# Substitutions in a nanobody against a bacterial DUF86 domain-containing protein

Target, DUF86 domain-containing protein: MTGALADLPLKNKRQFLKNRHNIAAAESYLRRSLEALFDIGRHILAKSFGFPATEYKEIARGLQDKKILNEEEAELMRKMAGYRNRMVHFYHEITPEELHEICLNHLDEINLLLDRMLHSIGKKE

Starting nanobody, numbered sequentially along the chain: DVQLVESGGGLVQAGGSLRLSCAASGFTVNDSYMYWGRQAPGKGREWVSGIVPFGLLIAYASSVKGRFTISRDNAKNTLYLQMNNLKPEDTALYYCARLVLDKSDETYWGQGTQVTVSS

Predicted structure:
Amino acid sequence: MTGALADLPLKNKRQFLKNRHNIAAAESYLRRSLEALFDIGRHILAKSFGFPATEYKEIARGLQDKKILNEEEAELMRKMAGYRNRMVHFYHEITPEELHEICLNHLDEINLLLDRMLHSIGKKE
Amino acid sequence: DVQLVESGGGLVQAGGSLRLSCAASGFTVNDSYMYWGRQAPGKGREWVSGIVPFGLLIAYASSVKGRFTISRDNAKNTLYLQMNNLKPEDTALYYCARLVLDKSDETYWGQGTQVTVSS
Repeated sequence: MTGALADLPLKNKRQFLKNRHNIAAAESYLRRSLEALFDIGRHILAKSFGFPATEYKEIARGLQDKKILNEEEAELMRKMAGYRNRMVHFYHEITPEELHEICLNHLDEINLLLDRMLHSIGKKE
Repeated sequence: DVQLVESGGGLVQAGGSLRLSCAASGFTVNDSYMYWGRQAPGKGREWVSGIVPFGLLIAYASSVKGRFTISRDNAKNTLYLQMNNLKPEDTALYYCARLVLDKSDETYWGQGTQVTVSS
């Protein structure tokens, strides 16, 4: 995410919003990034703890229950599930302005969650 | 066959820089979950930096954020770790790894390259 999304002109809101290709690219990159994040989470639960989860909310709860994420981090992951759900199922409810705001202000939260999950995977011996 | 070969390690003074390489064969780095890990003498393994398929997400451990940069060269099928402002606590065997998230649940490891940072 921070790689591909960082290539967009996020610093200038007006420039970002002028070009529908920025909006389409940001939506695609953000959605695919969130899907990758949850795929890693599902993998951890299934392989390390024998807890198969299919719903994104179950993944966030499971990671909290298994102490991979603390309460605040699990809330962030549920928020990310909400963003992905809205992009897939409620596409007309996310405006270009909200998409820009998510990409500009919430990427650090995605990186935090990825860090916590990769920490869990990297510790396996 | 999957193979990961790390290089670029060595002895460097504190404050210095090194660039590690991980040459991969048998799979495509660009569409893989890849990471760098390290293991200091007498300590457990520690993740350092990771990159998901197509560079969609890049992450760093808090201890190296702002100093280390993960990247890849898809034409050479090679993963890199640029390490700047090195500290003695960065001394470790550094290895790259591929995480396979399918039914096989395999992690493929390189043999590692030693980084030693003198004070």

Every structure and binding outcome here was computed, not measured.

## Trial 1: p.Phe54Glu

The prediction marked p.Phe54Glu as probably a better binder than the starting design. In the binder's CDR2, Phe54 had made no lasting contact, whereas Glu54 formed a salt bridge with target Arg32. Binder Ile58 also came to rest against target Thr2. Trading an idle aromatic ring for a complementary charge was the likely benefit, and the variant became the running best.

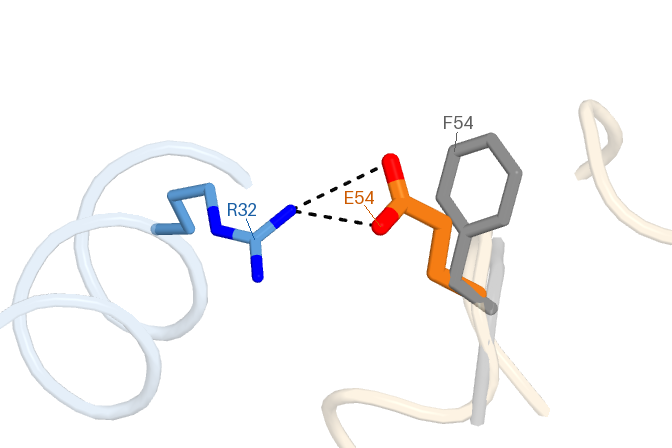
The p.Phe54Glu site, with the old side chain in gray, the new one in orange and target Arg32 in blue. Only one of the repeated predictions is pictured each time, with dashes for its possible hydrogen bonds; the text counts only contacts that most of the models share.

## Trial 2: p.Gly50Asp

Against the target, the p.Gly50Asp variant was predicted to perform far worse than the running best. Gly50 in CDR2 had only grazed target Leu118, and with aspartate there the binder could not be placed reliably. A carboxylate probably lacked both room and a polar partner beside this hydrophobic surface. Gly50 stayed.

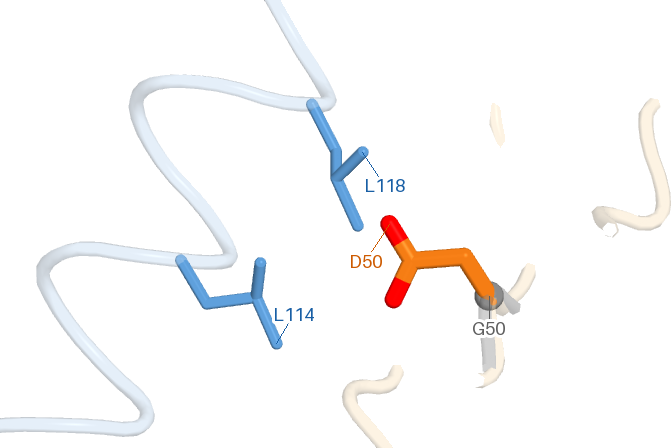
The p.Gly50Asp variant laid onto the earlier design's pose, with target Leu114 and Leu118.

## Trial 3: p.Asp102Arg and p.Asp105Gly

The computed expectation was that p.Asp102Arg with p.Asp105Gly left binding about unchanged. In CDR3, Asp102 had brushed target His43, and Arg102 found no steady partner. Asp105 had leaned on target Lys47, while Gly105 hydrogen-bonded to that lysine through its backbone. Neither aspartate seemed essential, and neither substitution was kept.

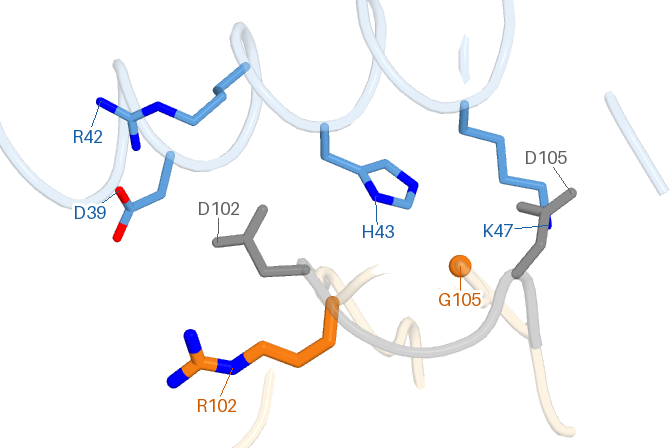
The p.Asp105Gly and p.Asp102Arg sites, with target Asp39, Arg42, His43 and Lys47.

## Trial 4: p.Glu54Gly and p.Lys103Tyr

According to the prediction, the variant with p.Glu54Gly and p.Lys103Tyr bound far worse than the running best. Glu54 had supplied the salt bridge to target Arg32, and Lys103 in CDR3 a backbone hydrogen bond to target Lys47. The variant gave no dependable complex. Removing the charge pair may have contributed, but the two effects could not be separated, and both substitutions were dropped.

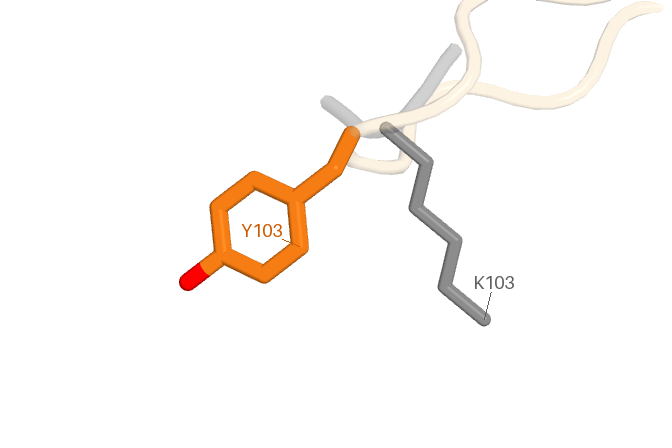
The p.Lys103Tyr site, with no target residue near enough to be drawn.

## Trial 5: p.Tyr33Arg and p.Ser104Tyr

Relative to the running best, p.Tyr33Arg with p.Ser104Tyr made the predicted interaction much weaker. Tyr33 in CDR1 had rested on target Ile40, and Ser104 in CDR3 had just reached target Lys47. After the changes, the binder's placement was uncertain. A charged arginine plausibly suited the isoleucine poorly, although the added bulk in CDR3 could also have been responsible. The pair was discarded.

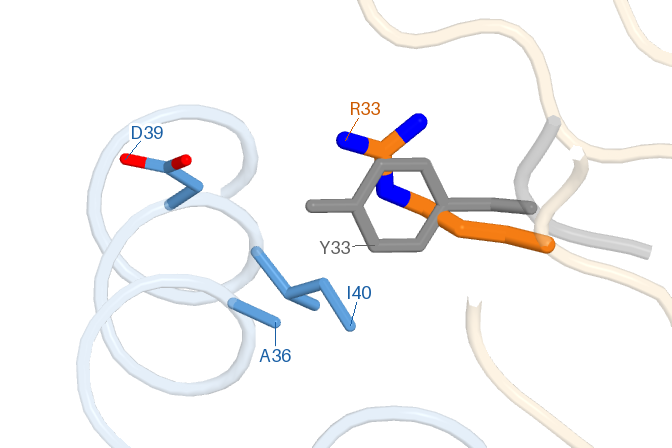
The p.Tyr33Arg site, with target Ala36, Asp39 and Ile40.

## Trial 6: p.Tyr33Phe and p.Asp105Ala

The computed verdict on p.Tyr33Phe with p.Asp105Ala was improved binding. Phe33 kept the tyrosine's contact with target Ile40 and added target Leu118. Ala105 kept the aspartate's contact with target Lys47 and added target Ala46, while binder Thr107 gained a hydrogen bond to target His43. Both new side chains were less polar, which may have eased their burial, but this trial could credit neither alone. Both were carried forward.

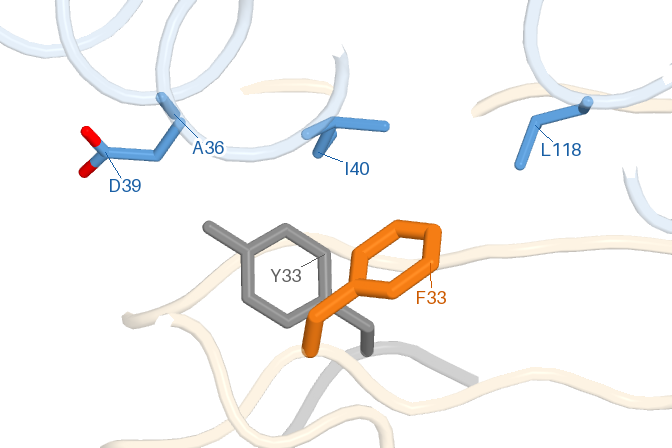
The p.Tyr33Phe site, with target Ala36, Asp39, Ile40 and Leu118.

## Trial 7: p.Tyr35Phe and p.Ile58Tyr

The prediction marked p.Tyr35Phe with p.Ile58Tyr as probably a neutral change. In CDR1, Phe35 lay against target Ile121 as Tyr35 had. In CDR2, Tyr58 preserved the main-chain hydrogen bond to target Thr2 and added packing against target Thr2 and Gly3. Binder Leu56 gained a main-chain bond to target Ala4 and binder Leu99 met target Ile121, but binder Leu57 left target Ile110. The extra contacts brought no evident advantage, and the running best stood.

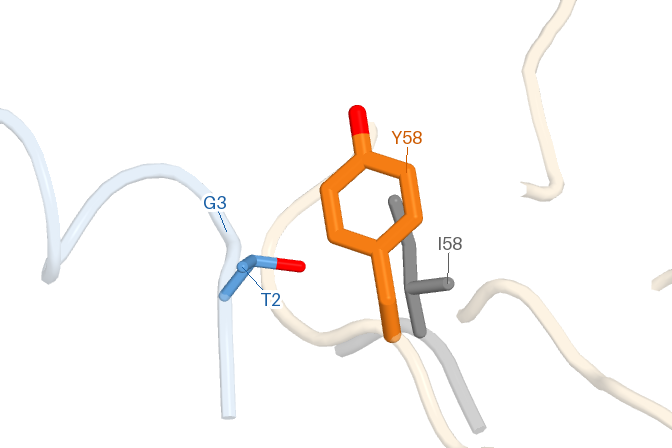
The p.Ile58Tyr site, with target Thr2 and Gly3.

## Trial 8: p.Phe33Tyr and p.Ile58Thr

Against the target, the variant with p.Phe33Tyr and p.Ile58Thr was predicted to perform worse than the running best. Tyr33 touched target Ala36 and Ile40 and hydrogen-bonded to target Asp39, but gave up target Leu118. Thr58 lost the main-chain bond to target Thr2, and binder Thr107 lost its bond to target His43. The new hydrogen bond apparently did not repay these losses. Either substitution could have been at fault, and neither was kept.

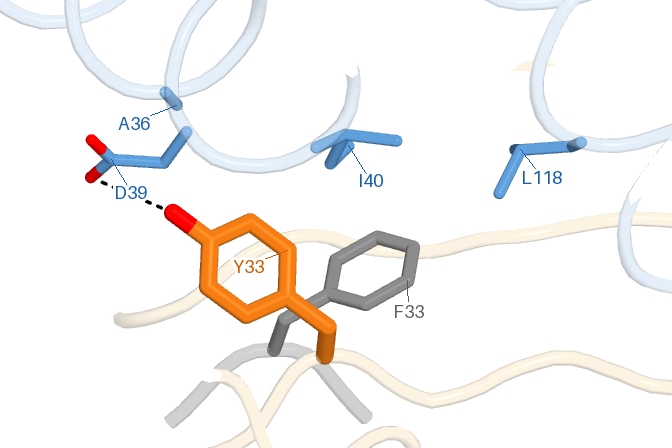
The p.Phe33Tyr site, with target Ala36, Asp39, Ile40 and Leu118.

## Trial 9: p.Leu56Asn

The computed expectation was that p.Leu56Asn weakened binding. Leu56 in CDR2 had nestled against target Tyr29 and Arg32. Asn56 kept the tyrosine contact and hydrogen-bonded to target Ser33, but no longer covered the arginine, and binder Gly55 lost its main-chain bond to target Ala4. Nonpolar packing seemed to be worth more here than an added polar link, so Leu56 stayed.

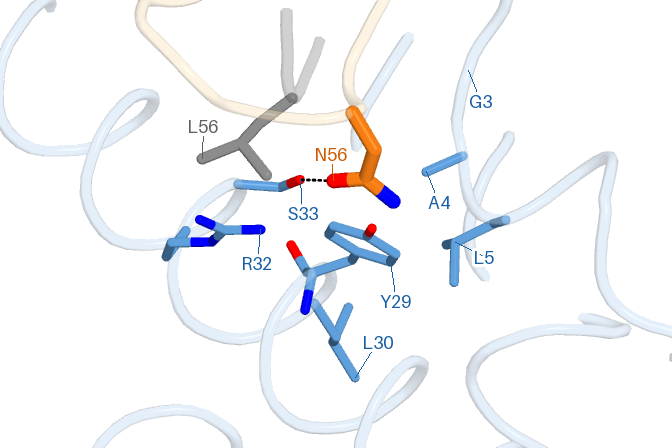
The p.Leu56Asn site, with target residues including Ala4, Tyr29, Arg32 and Ser33.

## Trial 10: p.Ile58Leu

According to the prediction, the p.Ile58Leu variant bound about as well as the running best. The main-chain bond from Ile58 to target Thr2 gave way to glancing contacts with target Thr2, Gly3 and Asn111, while binder Leu99 settled against target Ile121. Either that bond mattered little or the new packing offset its loss. Ile58 was retained.

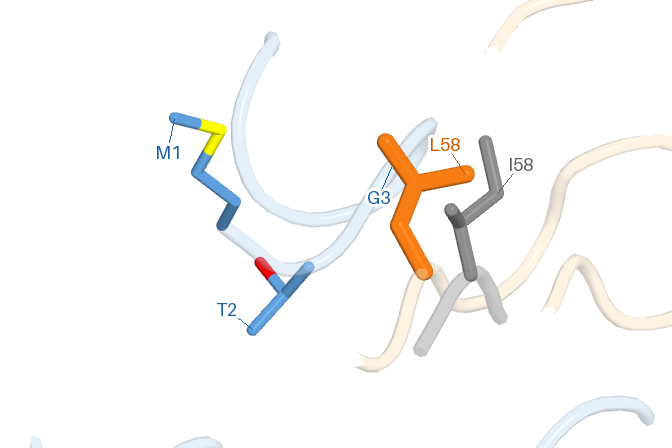
The p.Ile58Leu site, with target Met1, Thr2 and Gly3.

## Trial 11: p.Ala105His

Relative to the running best, p.Ala105His made the predicted interaction neither clearly stronger nor weaker. His105 kept the alanine's contacts with target Ala46 and Lys47 and also reached target His43. The position appeared to accept a larger, more polar side chain without rewarding it, and Ala105 stayed.

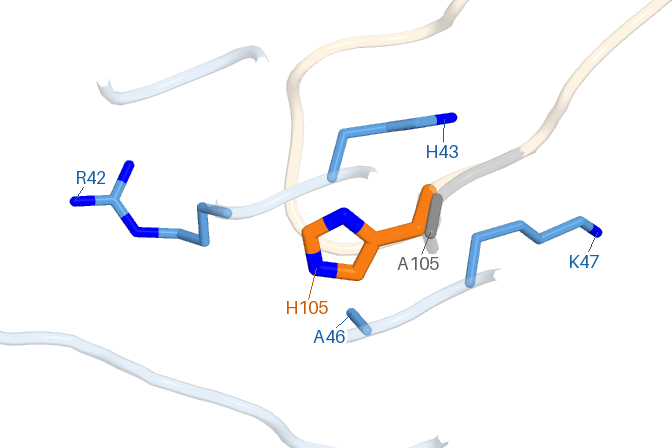
The p.Ala105His site, with target Arg42, His43, Ala46 and Lys47.

## Trial 12: p.Val52Phe

The computed verdict on p.Val52Phe was greatly improved binding. Val52 in CDR2 had met only target Ala36, whereas Phe52 spanned target Ser33, Ala36 and Leu114. Nearby, binder Leu56 gained main-chain hydrogen bonds with target Ala4 and Leu5, and binder Leu57 reached target Met1. Binder Tyr35 and Leu101 lost their packing against target Ile121 and His43, respectively.

The ring probably filled space between the target's helices that valine had been too short to occupy, and may have helped seat CDR2 against the target's N-terminus. This variant became the running best.

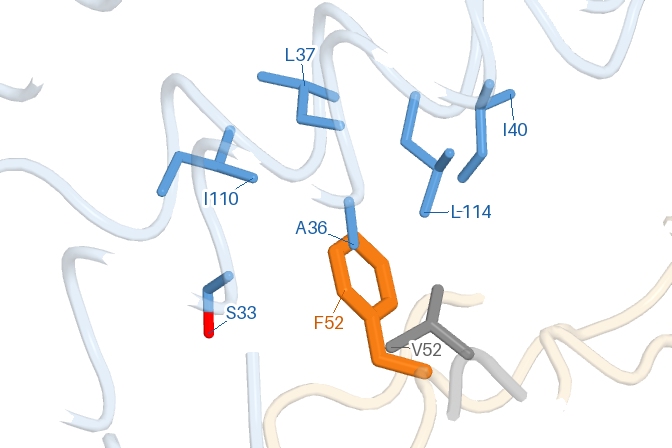
The p.Val52Phe site, with target Ser33, Ala36, Leu37, Ile40, Ile110 and Leu114.

## Trial 13: p.Gly55Asp and p.Thr107Arg

The prediction marked the variant with p.Gly55Asp and p.Thr107Arg as probably a better binder. Asp55 in CDR2 kept the glycine's main-chain bond with target Ala4. In CDR3, Thr107 had hydrogen-bonded to target His43, while Arg107 bonded to target His43 and Ser48 and lay along target His43, Lys47 and Ile121. Arginine's long aliphatic stem and polar tip made it the likelier contributor, though it was not tested alone. Both substitutions were carried forward.

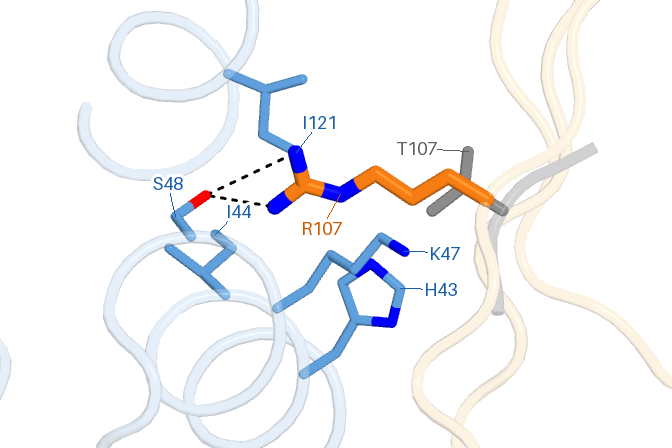
The p.Thr107Arg site, with target His43, Ile44, Lys47, Ser48 and Ile121.

## Trial 14: p.Leu56Phe and p.Leu99Asp

Against the target, the variant with p.Leu56Phe and p.Leu99Asp was predicted to perform far worse than the running best. Leu56 had paired with the target's backbone at Ala4 and Leu5 and covered target Tyr29 and Arg32. Leu99 in CDR3 had sat against target His43 and Ile121. No trustworthy arrangement emerged for the variant. A buried charge at binder position 99, crowding at 56, or both could have been the cause, and the leucines stayed.

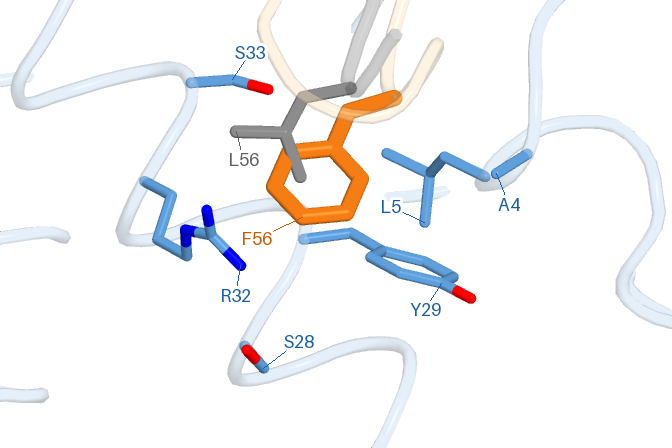
The p.Leu56Phe site, with target residues including Ala4, Leu5, Tyr29 and Arg32.

## Trial 15: p.Phe33Tyr

The computed expectation was that p.Phe33Tyr alone greatly weakened binding. Tyr33 still met target Ile40 and Leu118 but lost target Leu114. Binder Leu99 picked up target Ile40, yet hydrogen bonds disappeared from binder Trp47 to target Asp115 and from binder Val100 and Arg107 to target His43. The only chemical difference was a hydroxyl, which probably fitted this hydrophobic patch poorly and disturbed the surrounding contacts. Phe33 was retained.

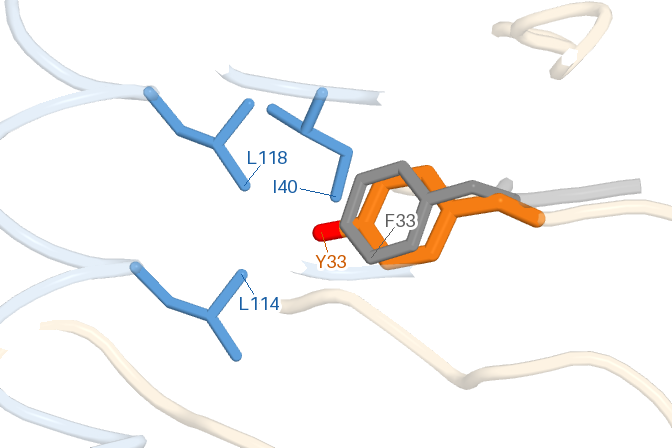
The p.Phe33Tyr site, with target Ile40, Leu114 and Leu118.

## Trial 16: p.Leu99Ser

According to the prediction, the p.Leu99Ser variant bound worse than the running best. Where Leu99 had pressed against target His43 and Ile121, Ser99 only skimmed target Ile40 and His43. Binder Leu101 came away from target Asp39 and Ile40, and binder Ile58 from target Gly3. New contacts from binder Pro53 to target Ala36 and binder Trp109 to target Glu125 apparently did not compensate. The site seemed to need nonpolar bulk, and Leu99 stayed.

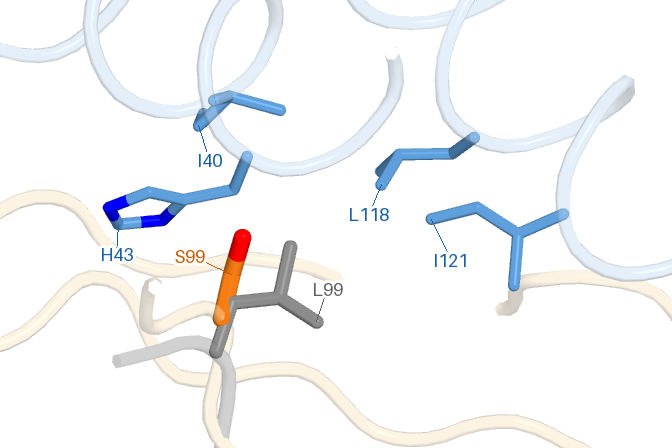
The p.Leu99Ser site, with target Ile40, His43, Leu118 and Ile121.

## Trial 17: p.Tyr35Ile

Relative to the running best, p.Tyr35Ile left the predicted interaction about as strong. Tyr35 had by now only a faint contact with target Ile121, and Ile35 a similarly faint one with target Leu118. Binder Arg45, Phe52 and Trp109 gained contacts with target Gly122, Ile40 and Ile121, respectively, to no clear effect. The position looked peripheral, and the substitution was not kept.

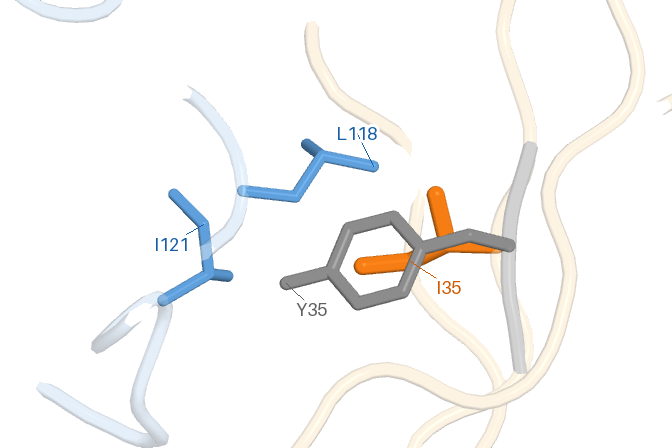
The p.Tyr35Ile site, with target Leu118 and Ile121.

## Trial 18: p.Pro53Tyr and p.Ala105Trp

The computed verdict on p.Pro53Tyr with p.Ala105Trp was sharply reduced binding. Pro53 in CDR2 had hardly reached target Ala36, whereas Tyr53 rested on it and hydrogen-bonded to target Asp39. Trp105 added target Ala46 to the alanine's contact with target His43. However, the binder shifted: its Phe33 left target Leu114 and Leu118, and its Trp47 lost the bond to target Asp115. One or both bulky residues probably pried the central contacts apart, and the pair was discarded.

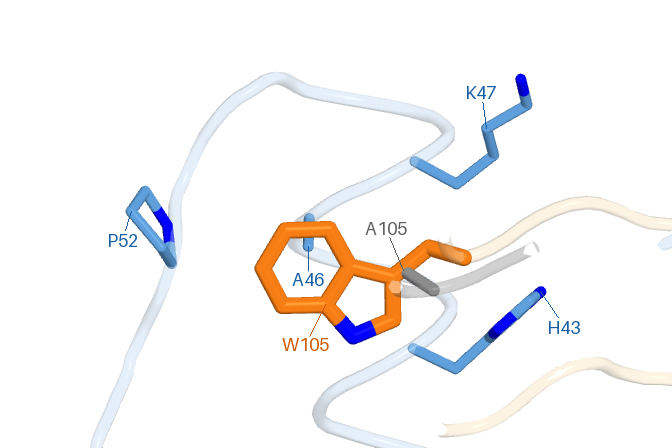
The p.Ala105Trp site, with target His43, Ala46, Lys47 and Pro52.

## The final design

The overall best carried p.Tyr33Phe, p.Val52Phe, p.Phe54Glu, p.Gly55Asp, p.Asp105Ala and p.Thr107Arg. It was predicted to bind far better than the starting nanobody, and its interface was modelled with confidence.

Final sequence: DVQLVESGGGLVQAGGSLRLSCAASGFTVNDSFMYWGRQAPGKGREWVSGIFPEDLLIAYASSVKGRFTISRDNAKNTLYLQMNNLKPEDTALYYCARLVLDKSAERYWGQGTQVTVSS

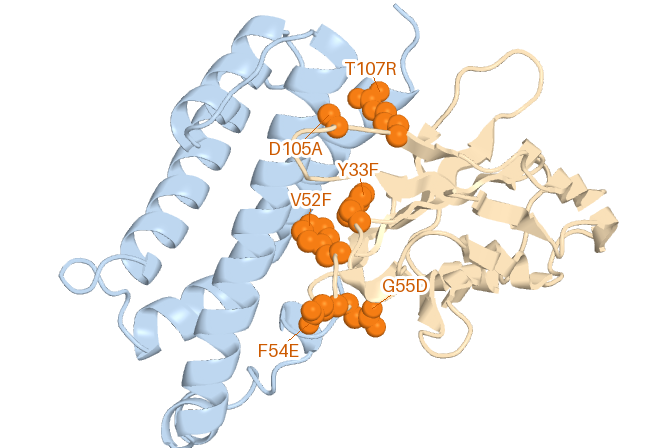
The whole final complex, with the target in pale blue, the binder in pale orange and side chains that differ from the start as orange spheres.

## What the predictions favored

The predictions favored hydrophobic side chains against the target's helices: Phe33 over target Ile40, Leu114 and Leu118, Phe52 over target Ser33, Ala36, Leu37 and Leu114, and Leu99 against target His43 and Ile121. Leucine also suited binder position 56, within a stretch of CDR2 that paired its backbone with the target's N-terminus.

Around that core, the favored designs placed Glu54 opposite target Arg32, framework Trp47 against target Asp115, and Arg107, introduced together with Asp55, beside target His43 and Ser48. Binder positions 35, 58 and 105 tolerated several alternatives.

The changes to avoid in the binder were a hydroxyl on the ring at 33, aspartate at 50, and small polar residues at 56 or 99. Large aromatics at 53 and 105 together were also disfavored. A new hydrogen bond generally did not improve predicted binding when it came at the expense of established nonpolar packing.